Designing a minibinder for a Parcubacteria Nudix hydrolase domain-containing protein

The target was a Nudix hydrolase domain-containing protein from the Parcubacteria group.

Target sequence: MDDKKLFRVIITAIVVKDKKYLVLQRAGWEKRWPLRWTVPGGKISTEDYTQRPKDAGEWWYNVLESTLRREVKEEAGIKIKNIRYVTSLADAPEDNYPTIVISCLSDWSGGKIKFDHSMVDFKWVNLKEAKKIDLIEGIYDELVMAEQVRQGKTIGEIKISKSRPKKHNKRNKIS

Starting binder sequence: GRRRFSSLAELLASIDRVIEALRLSDNPARNFELFLDYMRDMGVSEADIAAARERARRTGDPREALRALRRRLAQ

Predicted complex (target, then binder):
């Protein structure tokens, strides 16, 4: 019971360069979503910030940014700047810790794409191109919301986009 | 780091996931080679890697090559 009130915290970075968004293809040996497309991101853990001195009293500042920069560097080999909030999403499983995901937009600020073992391909896509990509559920909606943030909309102005299923009868046919 | 499969069962499960993932891939040859590199990094023998690569080259069927590797490793 008490464990179901504690969230795993995931943060994601939608990275934009020249009005296009970075999408990464997950490796085929990944347990979740093999060969499906996503944006950079990962879990926040204390190892991401405790290696540096505390900023004030017992606190470290900029914890989300630390995780995002590490995940983007590991998964895609690039640097980012101007991290800003897009949306949040959460689940509520009956028999496991719930997850909250904090979705952010950031600007590419250097480097060339270089994967770790978790990713095998990348593309820079606009929204039209993104519709043709087998994105994990919810990712397309986040890209549409990030586009509104890029256009200057704030949290109260963003319209929530409903995702389109990425199941095609040829690809995902179940007997 | 300690970059090894945690067990034989995990290795076999990883092979099974890739066999299915390659069925859906639009570039199965590339993803097959990437998986062989991953298996090498995780401690699978060079002999097993080489045999799987040669079988895929000879037959043109990387999924079958992984099935054959799986059977051999499961012995």
């Amino acid at each position: 019971m008490d464990d179901k009130k504690l969230f795993r915290v995931i943060i994601t970075a939608i990275v934009v360069k020249d009005k296009k968004y970075l999408v990464l293809q997950r490796a085929g040996w990944e347990k979740r979503w093999p060969l499906r497309w996503t944006v950079p991101g990962g879990k926040i853990s204390t190892e991401d910030y405790t290696q540096r001195p505390k900023d004030a009293g017992e606190w470290w500042y900029n914890v989300l940014e630390s995780t995002l920069r590490r995940e983007v560097k590991e998964e895609a080999g690039i640097k980012i700047k101007n991290i800003r909030y897009v949306t949040s999403l959460a689940d509520a499983p009956e028999d496991n810790y719930p997850t909250i995901v904090i979705s952010c937009l950031s600007d590419w600020s250097g480097g060339k794409i270089k994967f770790d073992h978790s990713m095998v391909d990348f593309k820079w896509v606009n929204l039209k191109e993104a519709k043709k990509i087998d994105l994990i559920e919810g990712i397309y909606d986040e890209l549409v919301m990030a586009e509104q943030v890029r256009q200057g909309k704030t949290i109260g102005e963003i319209k929530i986009s409903k995702s389109r299923p990425k199941k095609h009868n040829k690809r995902n046919k179940i007997s | 780091g300690r970059r090894r499969f945690s067990s034989l069962a995990e290795l076999l499960a990883s092979i099974d996931r890739v066999i299915e993932a390659l069925r859906l891939s639009d570039n199965p040859a590339r993803n097959f080679e990437l998986f062989l590199d991953y298996m090498r990094d995780m401690g699978v023998s060079e002999a097993d890697i080489a045999a799987a690569r040669e079988r895929a080259r000879r037959t043109g069927d990387p999924r079958e090559a992984l099935r054959a590797l799986r059977r051999r490793l499961a012995q």

All structures and changes in binding described here were predicted by computation, not observed in experiments.

1. The first candidate carried R17E and L22F, both in binder helix 1. R17 had hydrogen-bonded to the backbone of target W29 and rested against target K31, while L22 had no consistent target contact. The pair seemed to diminish predicted affinity sharply, and the starting design remained the parent, the best design so far. No reliable bound arrangement emerged. Glutamate cannot donate a hydrogen bond as arginine does, which may have mattered, but the two swaps were not separated.

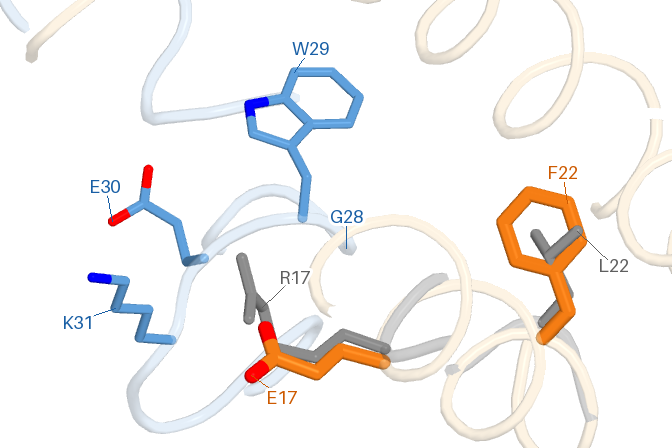
Binder swap R17E superimposed on the parent's pose near target G28, W29, E30 and K31, with the old side chain gray, the new one orange and target residues blue. Dashes in these pictures mark polar contacts in a single prediction; a bond that most other predictions lack is treated as absent in the text.

2. Next came L34M and Y38I in helix 2. L34 had packed against target W29 and V120, and Y38 against target W29 and H117. With these swaps, the modelled association seemed to deteriorate badly, and both were dropped. The binder had no dependable placement. Isoleucine lacks tyrosine's reach and flat ring, so lost aromatic packing was a possible cause, though neither swap was isolated.

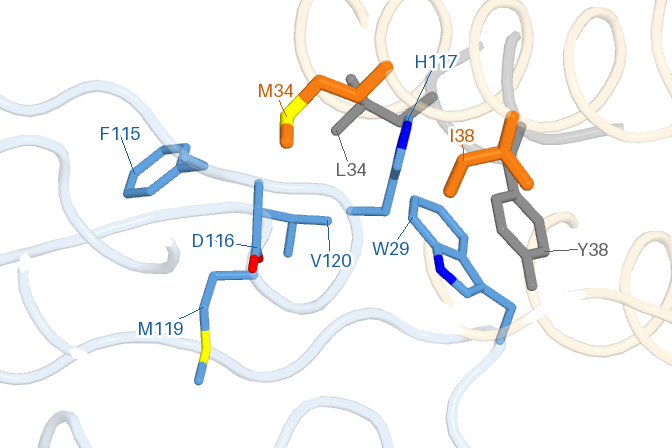
Binder swaps L34M and Y38I near target W29, H117 and V120.

3. R17M alone replaced the arginine that bonded to the target's W29 backbone and lay against its K31. Here the swap greatly lowered predicted binding, and it was rejected. The model could not settle on a complex. Methionine keeps a long, flexible chain but has no charge or hydrogen-bond donor, suggesting that arginine's polar tip mattered.

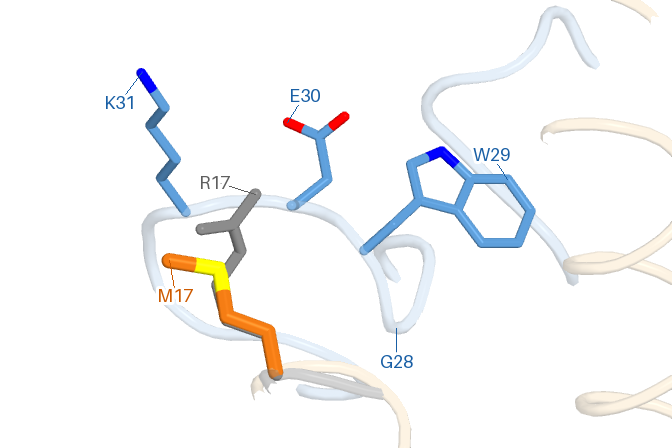
Binder swap R17M superimposed on the parent's pose near target G28, W29, E30 and K31.

4. N31L changed a helix 2 asparagine that only grazed target L35 and V120. For this variant, the computed affinity held steady, and the parent was retained. Binder L31 packed against target W29 and L35, and binder R17 gained packing on W29. Leucine suited these nonpolar neighbors chemically, yet the added contacts brought no clear benefit.

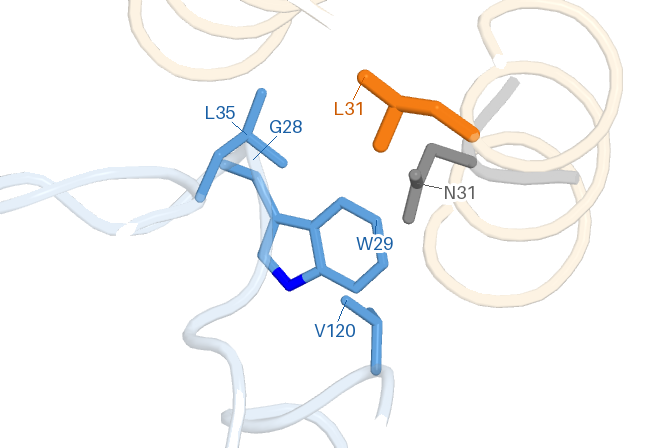
Binder swap N31L near target G28, W29, L35 and V120.

5. This candidate combined N31R, L34I and F35E in helix 2. Binder N31 had brushed target L35 and V120, L34 had packed on target W29 and V120, and F35 on W29. The three swaps were predicted to weaken binding severely and were discarded. No trustworthy complex was obtained. Placing two charges beside a nonpolar patch while removing an aromatic ring was plausibly costly, but no single swap could be blamed.

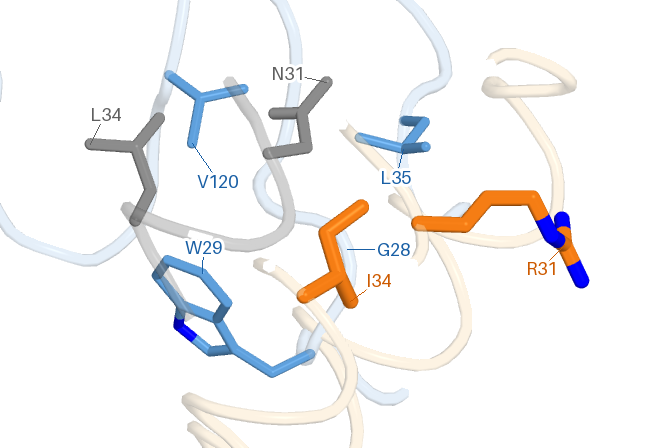
Binder swaps L34I and N31R superimposed on the parent's pose near target W29, L35 and V120.

6. E10N, R17K and R30W altered three polar contacts. Binder E10 had formed a salt bridge with target K31, while binder R17 and R30 had hydrogen-bonded to the backbones of target W29 and V120, respectively. I'd call this set a heavy loser for predicted binding, and it was not kept. Its placement on the target was uncertain. Lysine preserves arginine's charge without its broad array of donors, but with two other changes present, its adequacy remained unknown.

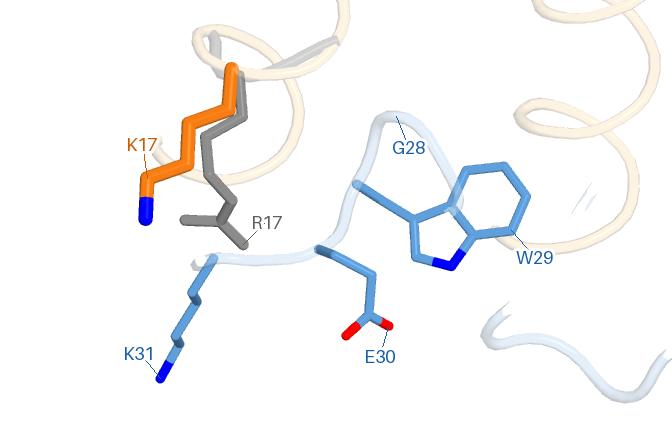
Binder swap R17K superimposed on the parent's pose near target G28, W29, E30 and K31.

7. S14K lengthened a helix 1 residue that had no stable contact with the target. The swap seemed to enhance predicted affinity, and this candidate became the parent. Binder K14 now packed against target W29, as did binder R17. Lysine's methylene chain could probably reach the indole ring where serine was too short, and its charge may have suited the neighboring target E30.

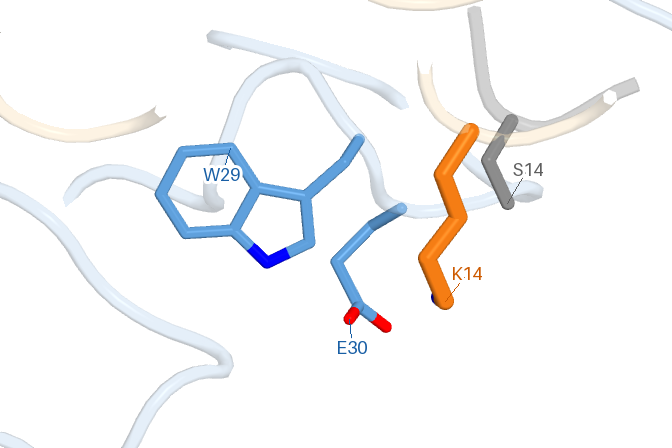
Binder swap S14K near target W29 and E30.

8. F35Y added a hydroxyl to the helix 2 ring that packed against target W29. With F35Y, the computed association seemed to deteriorate drastically, so phenylalanine stayed. The model gave no convincing bound structure. The hydroxyl may have crowded the site or been buried without a partner, a reminder that a conservative swap need not be a harmless one.

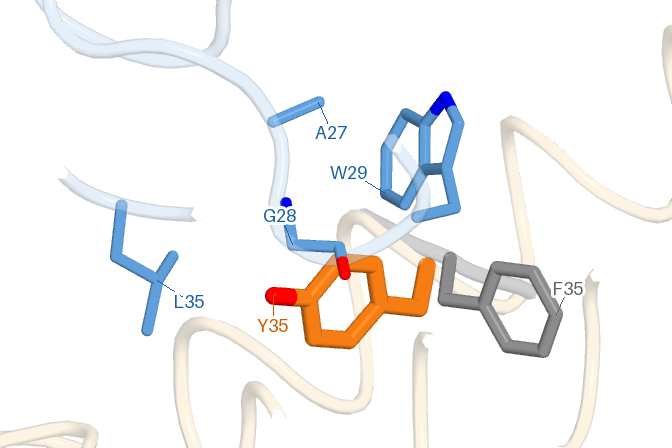
Binder swap F35Y superimposed on the parent's pose near target A27, G28, W29 and L35.

9. L24I exchanged isomers at the end of helix 1, where leucine had made no lasting target contact. Here the swap raised predicted binding, and it was carried forward. Binder I24 packed against target L35. Branching closer to the backbone probably placed its nonpolar surface where the target's leucine could meet it.

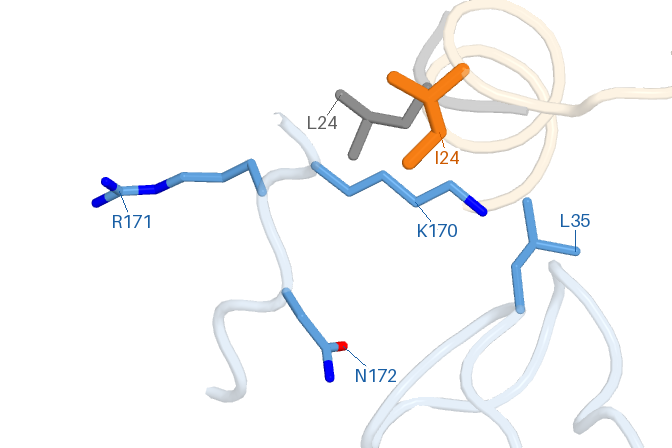
Binder swap L24I near target L35, K170, R171 and N172.

10. L34W enlarged the helix 2 residue that lay against target W29 and V120. For the L34W variant, the predicted affinity declined steeply, and the parent stood. The tryptophan kept both contacts and also reached target D121, but binder R30 lost its hydrogen bond to the target's V120 backbone. The bulky ring probably disturbed the local fit, at a cost that extra packing could not repay.

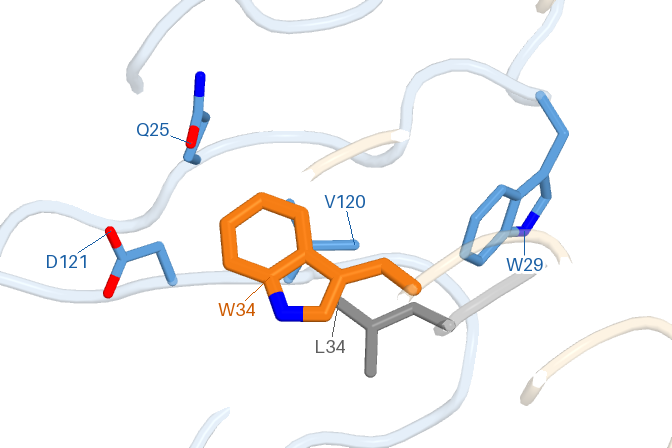
Binder swap L34W near target Q25, W29, V120 and D121.

11. V18Q in helix 1 came together with I49V in helix 3. V18 had packed on target W29, whereas I49 had no regular target contact. The two swaps strengthened modelled binding, and both entered the parent. Binder Q18 still packed on W29, and V49 remained off the interface. Elsewhere, binder K14 gained a salt bridge with target E30, while binder L34 lost contact with W29. A small shift favoring that charge pair could explain the gain, but neither swap could be credited alone.

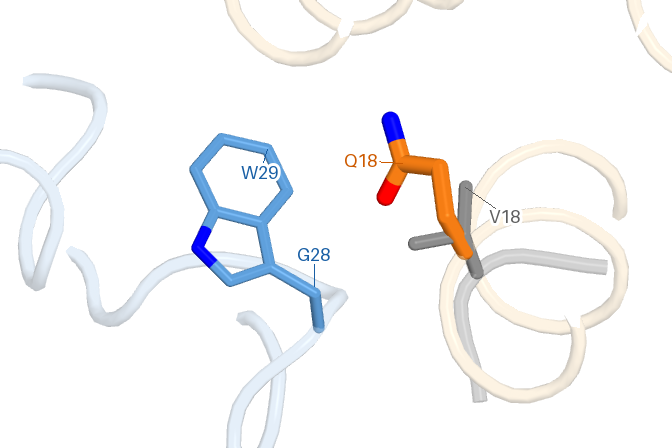
Binder swap V18Q near target G28 and W29.

12. P62S replaced a helix 4 proline that made no persistent contact with the target. I'd call P62S neutral for predicted binding, and the parent was left unchanged. Serine did not engage the target either, consistent with a tolerant position away from the interface.

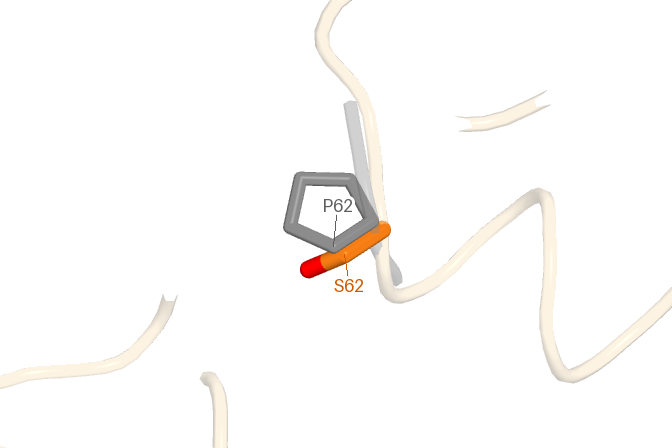
Binder swap P62S, with no target residue close enough to be drawn.

13. A21P changed the small helix 1 residue nestled against target G28 and L35. The swap seemed to diminish computed affinity greatly and was rejected. Proline touched the same two residues, so the contacts did not explain the loss. Because proline lacks a backbone amide hydrogen, it may have strained the helix that presented several interface residues.

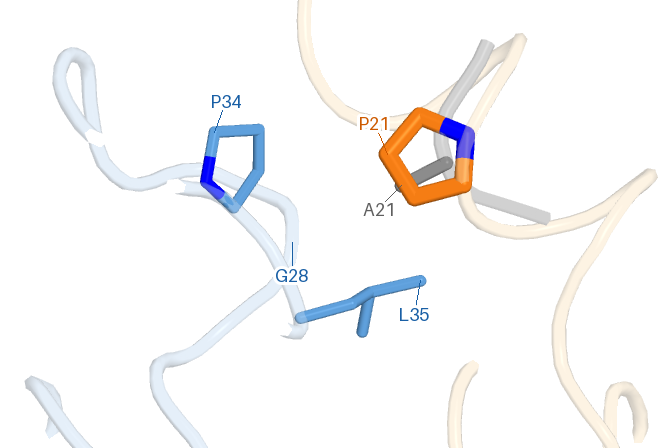
Binder swap A21P near target G28, P34 and L35.

14. This candidate brought together L11M in helix 1, L34M in helix 2 and P62S in helix 4. Of the old residues, only L34 had a steady contact, with target V120. With these swaps, the predicted association seemed to improve, and all three passed into the parent. Binder M34 packed on V120, while M11 and S62 stayed off the interface, so the contacts offered no explanation. P62S had been neutral alone, which pointed toward one or both methionines without proving it. The tolerance of M34 here also made Y38I the likelier culprit in candidate 2, although the parent differed.

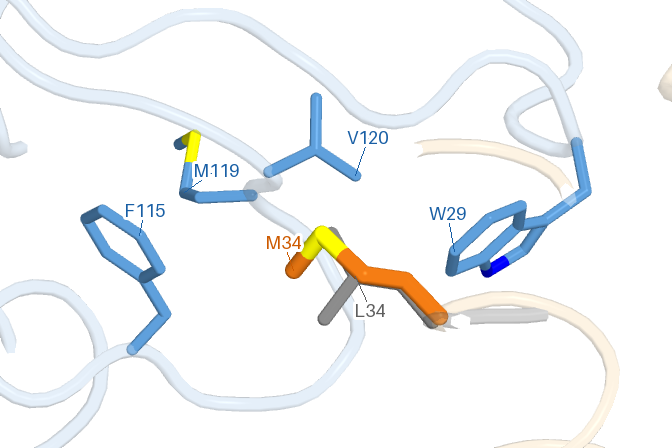
Binder swap L34M near target W29, F115, M119 and V120.

15. R17I returned to the binder arginine that hydrogen-bonded to the target's W29 backbone and now packed against both W29 and K31. Here the swap lowered modelled binding by a wide margin, so arginine was kept. Isoleucine preserved the packing but could not make the hydrogen bond. Binder K14 bonded to the W29 backbone instead and lost its salt bridge with target E30. As with R17M, nonpolar contact apparently could not replace arginine's polar tip.

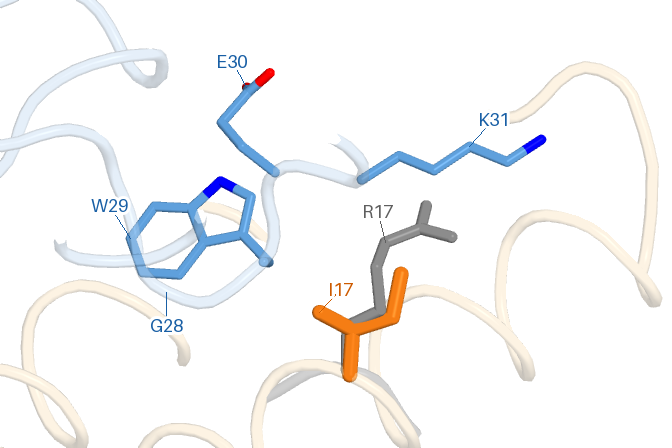
Binder swap R17I near target G28, W29, E30 and K31.

16. S25R, in a binder loop, was combined with M34A and Y38Q in helix 2. S25 had only skimmed target L35, M34 had packed on target V120, and Y38 on target W29 and H117. For this variant, the predicted affinity declined sharply, and none of the swaps was retained. No bound arrangement could be trusted. Shortening one side chain and removing another's ring probably stripped helix 2 of packing surface, though the added arginine could also have contributed.

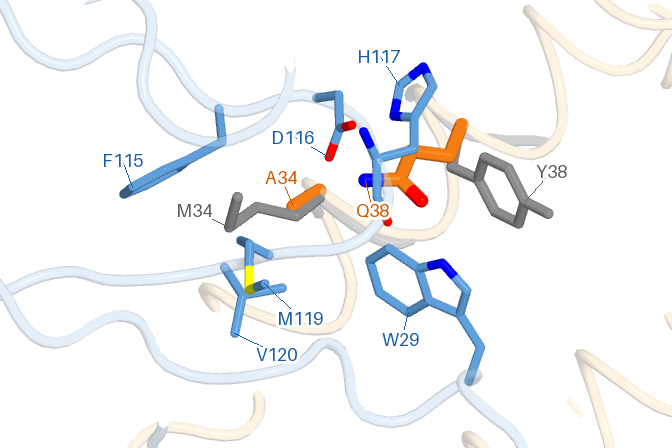
Binder swaps Y38Q and M34A superimposed on the parent's pose near target W29, H117 and V120.

17. R3N changed a residue in the binder's N-terminal loop, which by then made only glancing contact with target H117. The swap left computed binding essentially as it was and was not adopted. Asparagine had no consistent target contact, suggesting that the arginine had contributed little.

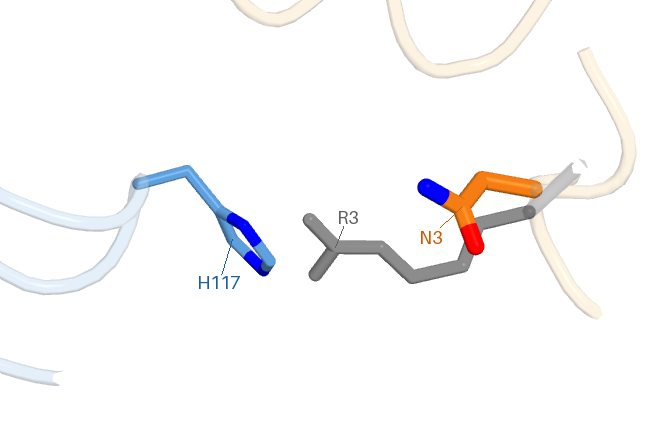
Binder swap R3N near target H117.

18. N31L was paired with D41E, both in helix 2. Binder N31 had lightly touched target W29, L35 and V120, while D41 had hydrogen-bonded to and packed against target H117. I'd call the pair a loser for predicted binding, and the parent was retained. Binder L31 packed on V120, E41 kept both interactions with H117, and binder R30 gained a salt bridge with target D121. These contacts did not account for the decline. The longer glutamate may have fitted less well, but N31L had been neutral only in an earlier parent, so the cause remained open.

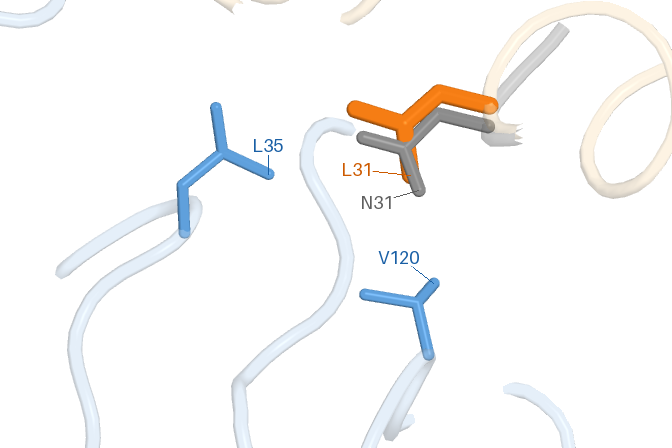
Binder swap N31L near target L35 and V120.

The best design overall was candidate 14, which carried L11M, S14K, V18Q, L24I, L34M, I49V and P62S. Its interface was modelled with confidence, and it was predicted to bind far better than the starting design.

Final binder sequence: GRRRFSSLAEMLAKIDRQIEALRISDNPARNFEMFLDYMRDMGVSEADVAAARERARRTGDSREALRALRRRLAQ

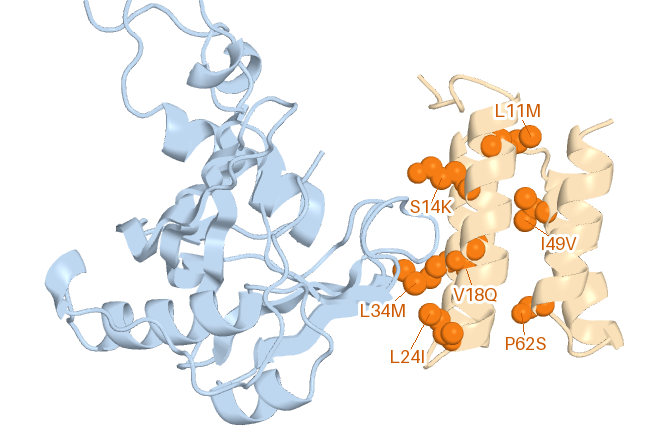
The whole final complex, with the target pale blue, the binder pale orange and the side chains that differed from the start shown as orange spheres.

The predictions favored a binder that surrounded target W29 with K14, R17 and Q18 from helix 1 and F35 and Y38 from helix 2. Binder position 17 favored arginine, which combined packing with a backbone hydrogen bond, and position 14 favored a long, positive side chain able to reach both W29 and target E30. Position 35 preferred phenylalanine even to tyrosine. Position 38 appeared to want an aromatic ring spanning target W29 and H117, although it was never changed alone.

Around that center, the predictions favored a small, helix-compatible alanine at binder position 21 against target G28 and L35, isoleucine at 24 against target L35, and a medium-sized nonpolar residue at 34 against target V120. The best design also kept hydrogen bonds from binder R30 to the target's V120 backbone and from binder D41 to target H117, though neither was tested in isolation. The changes to avoid were a nonpolar residue at binder position 17, proline at 21, tryptophan at 34 and a hydroxyl on the ring at 35. Added contacts were not enough by themselves, and were most promising when the existing backbone hydrogen bonds survived.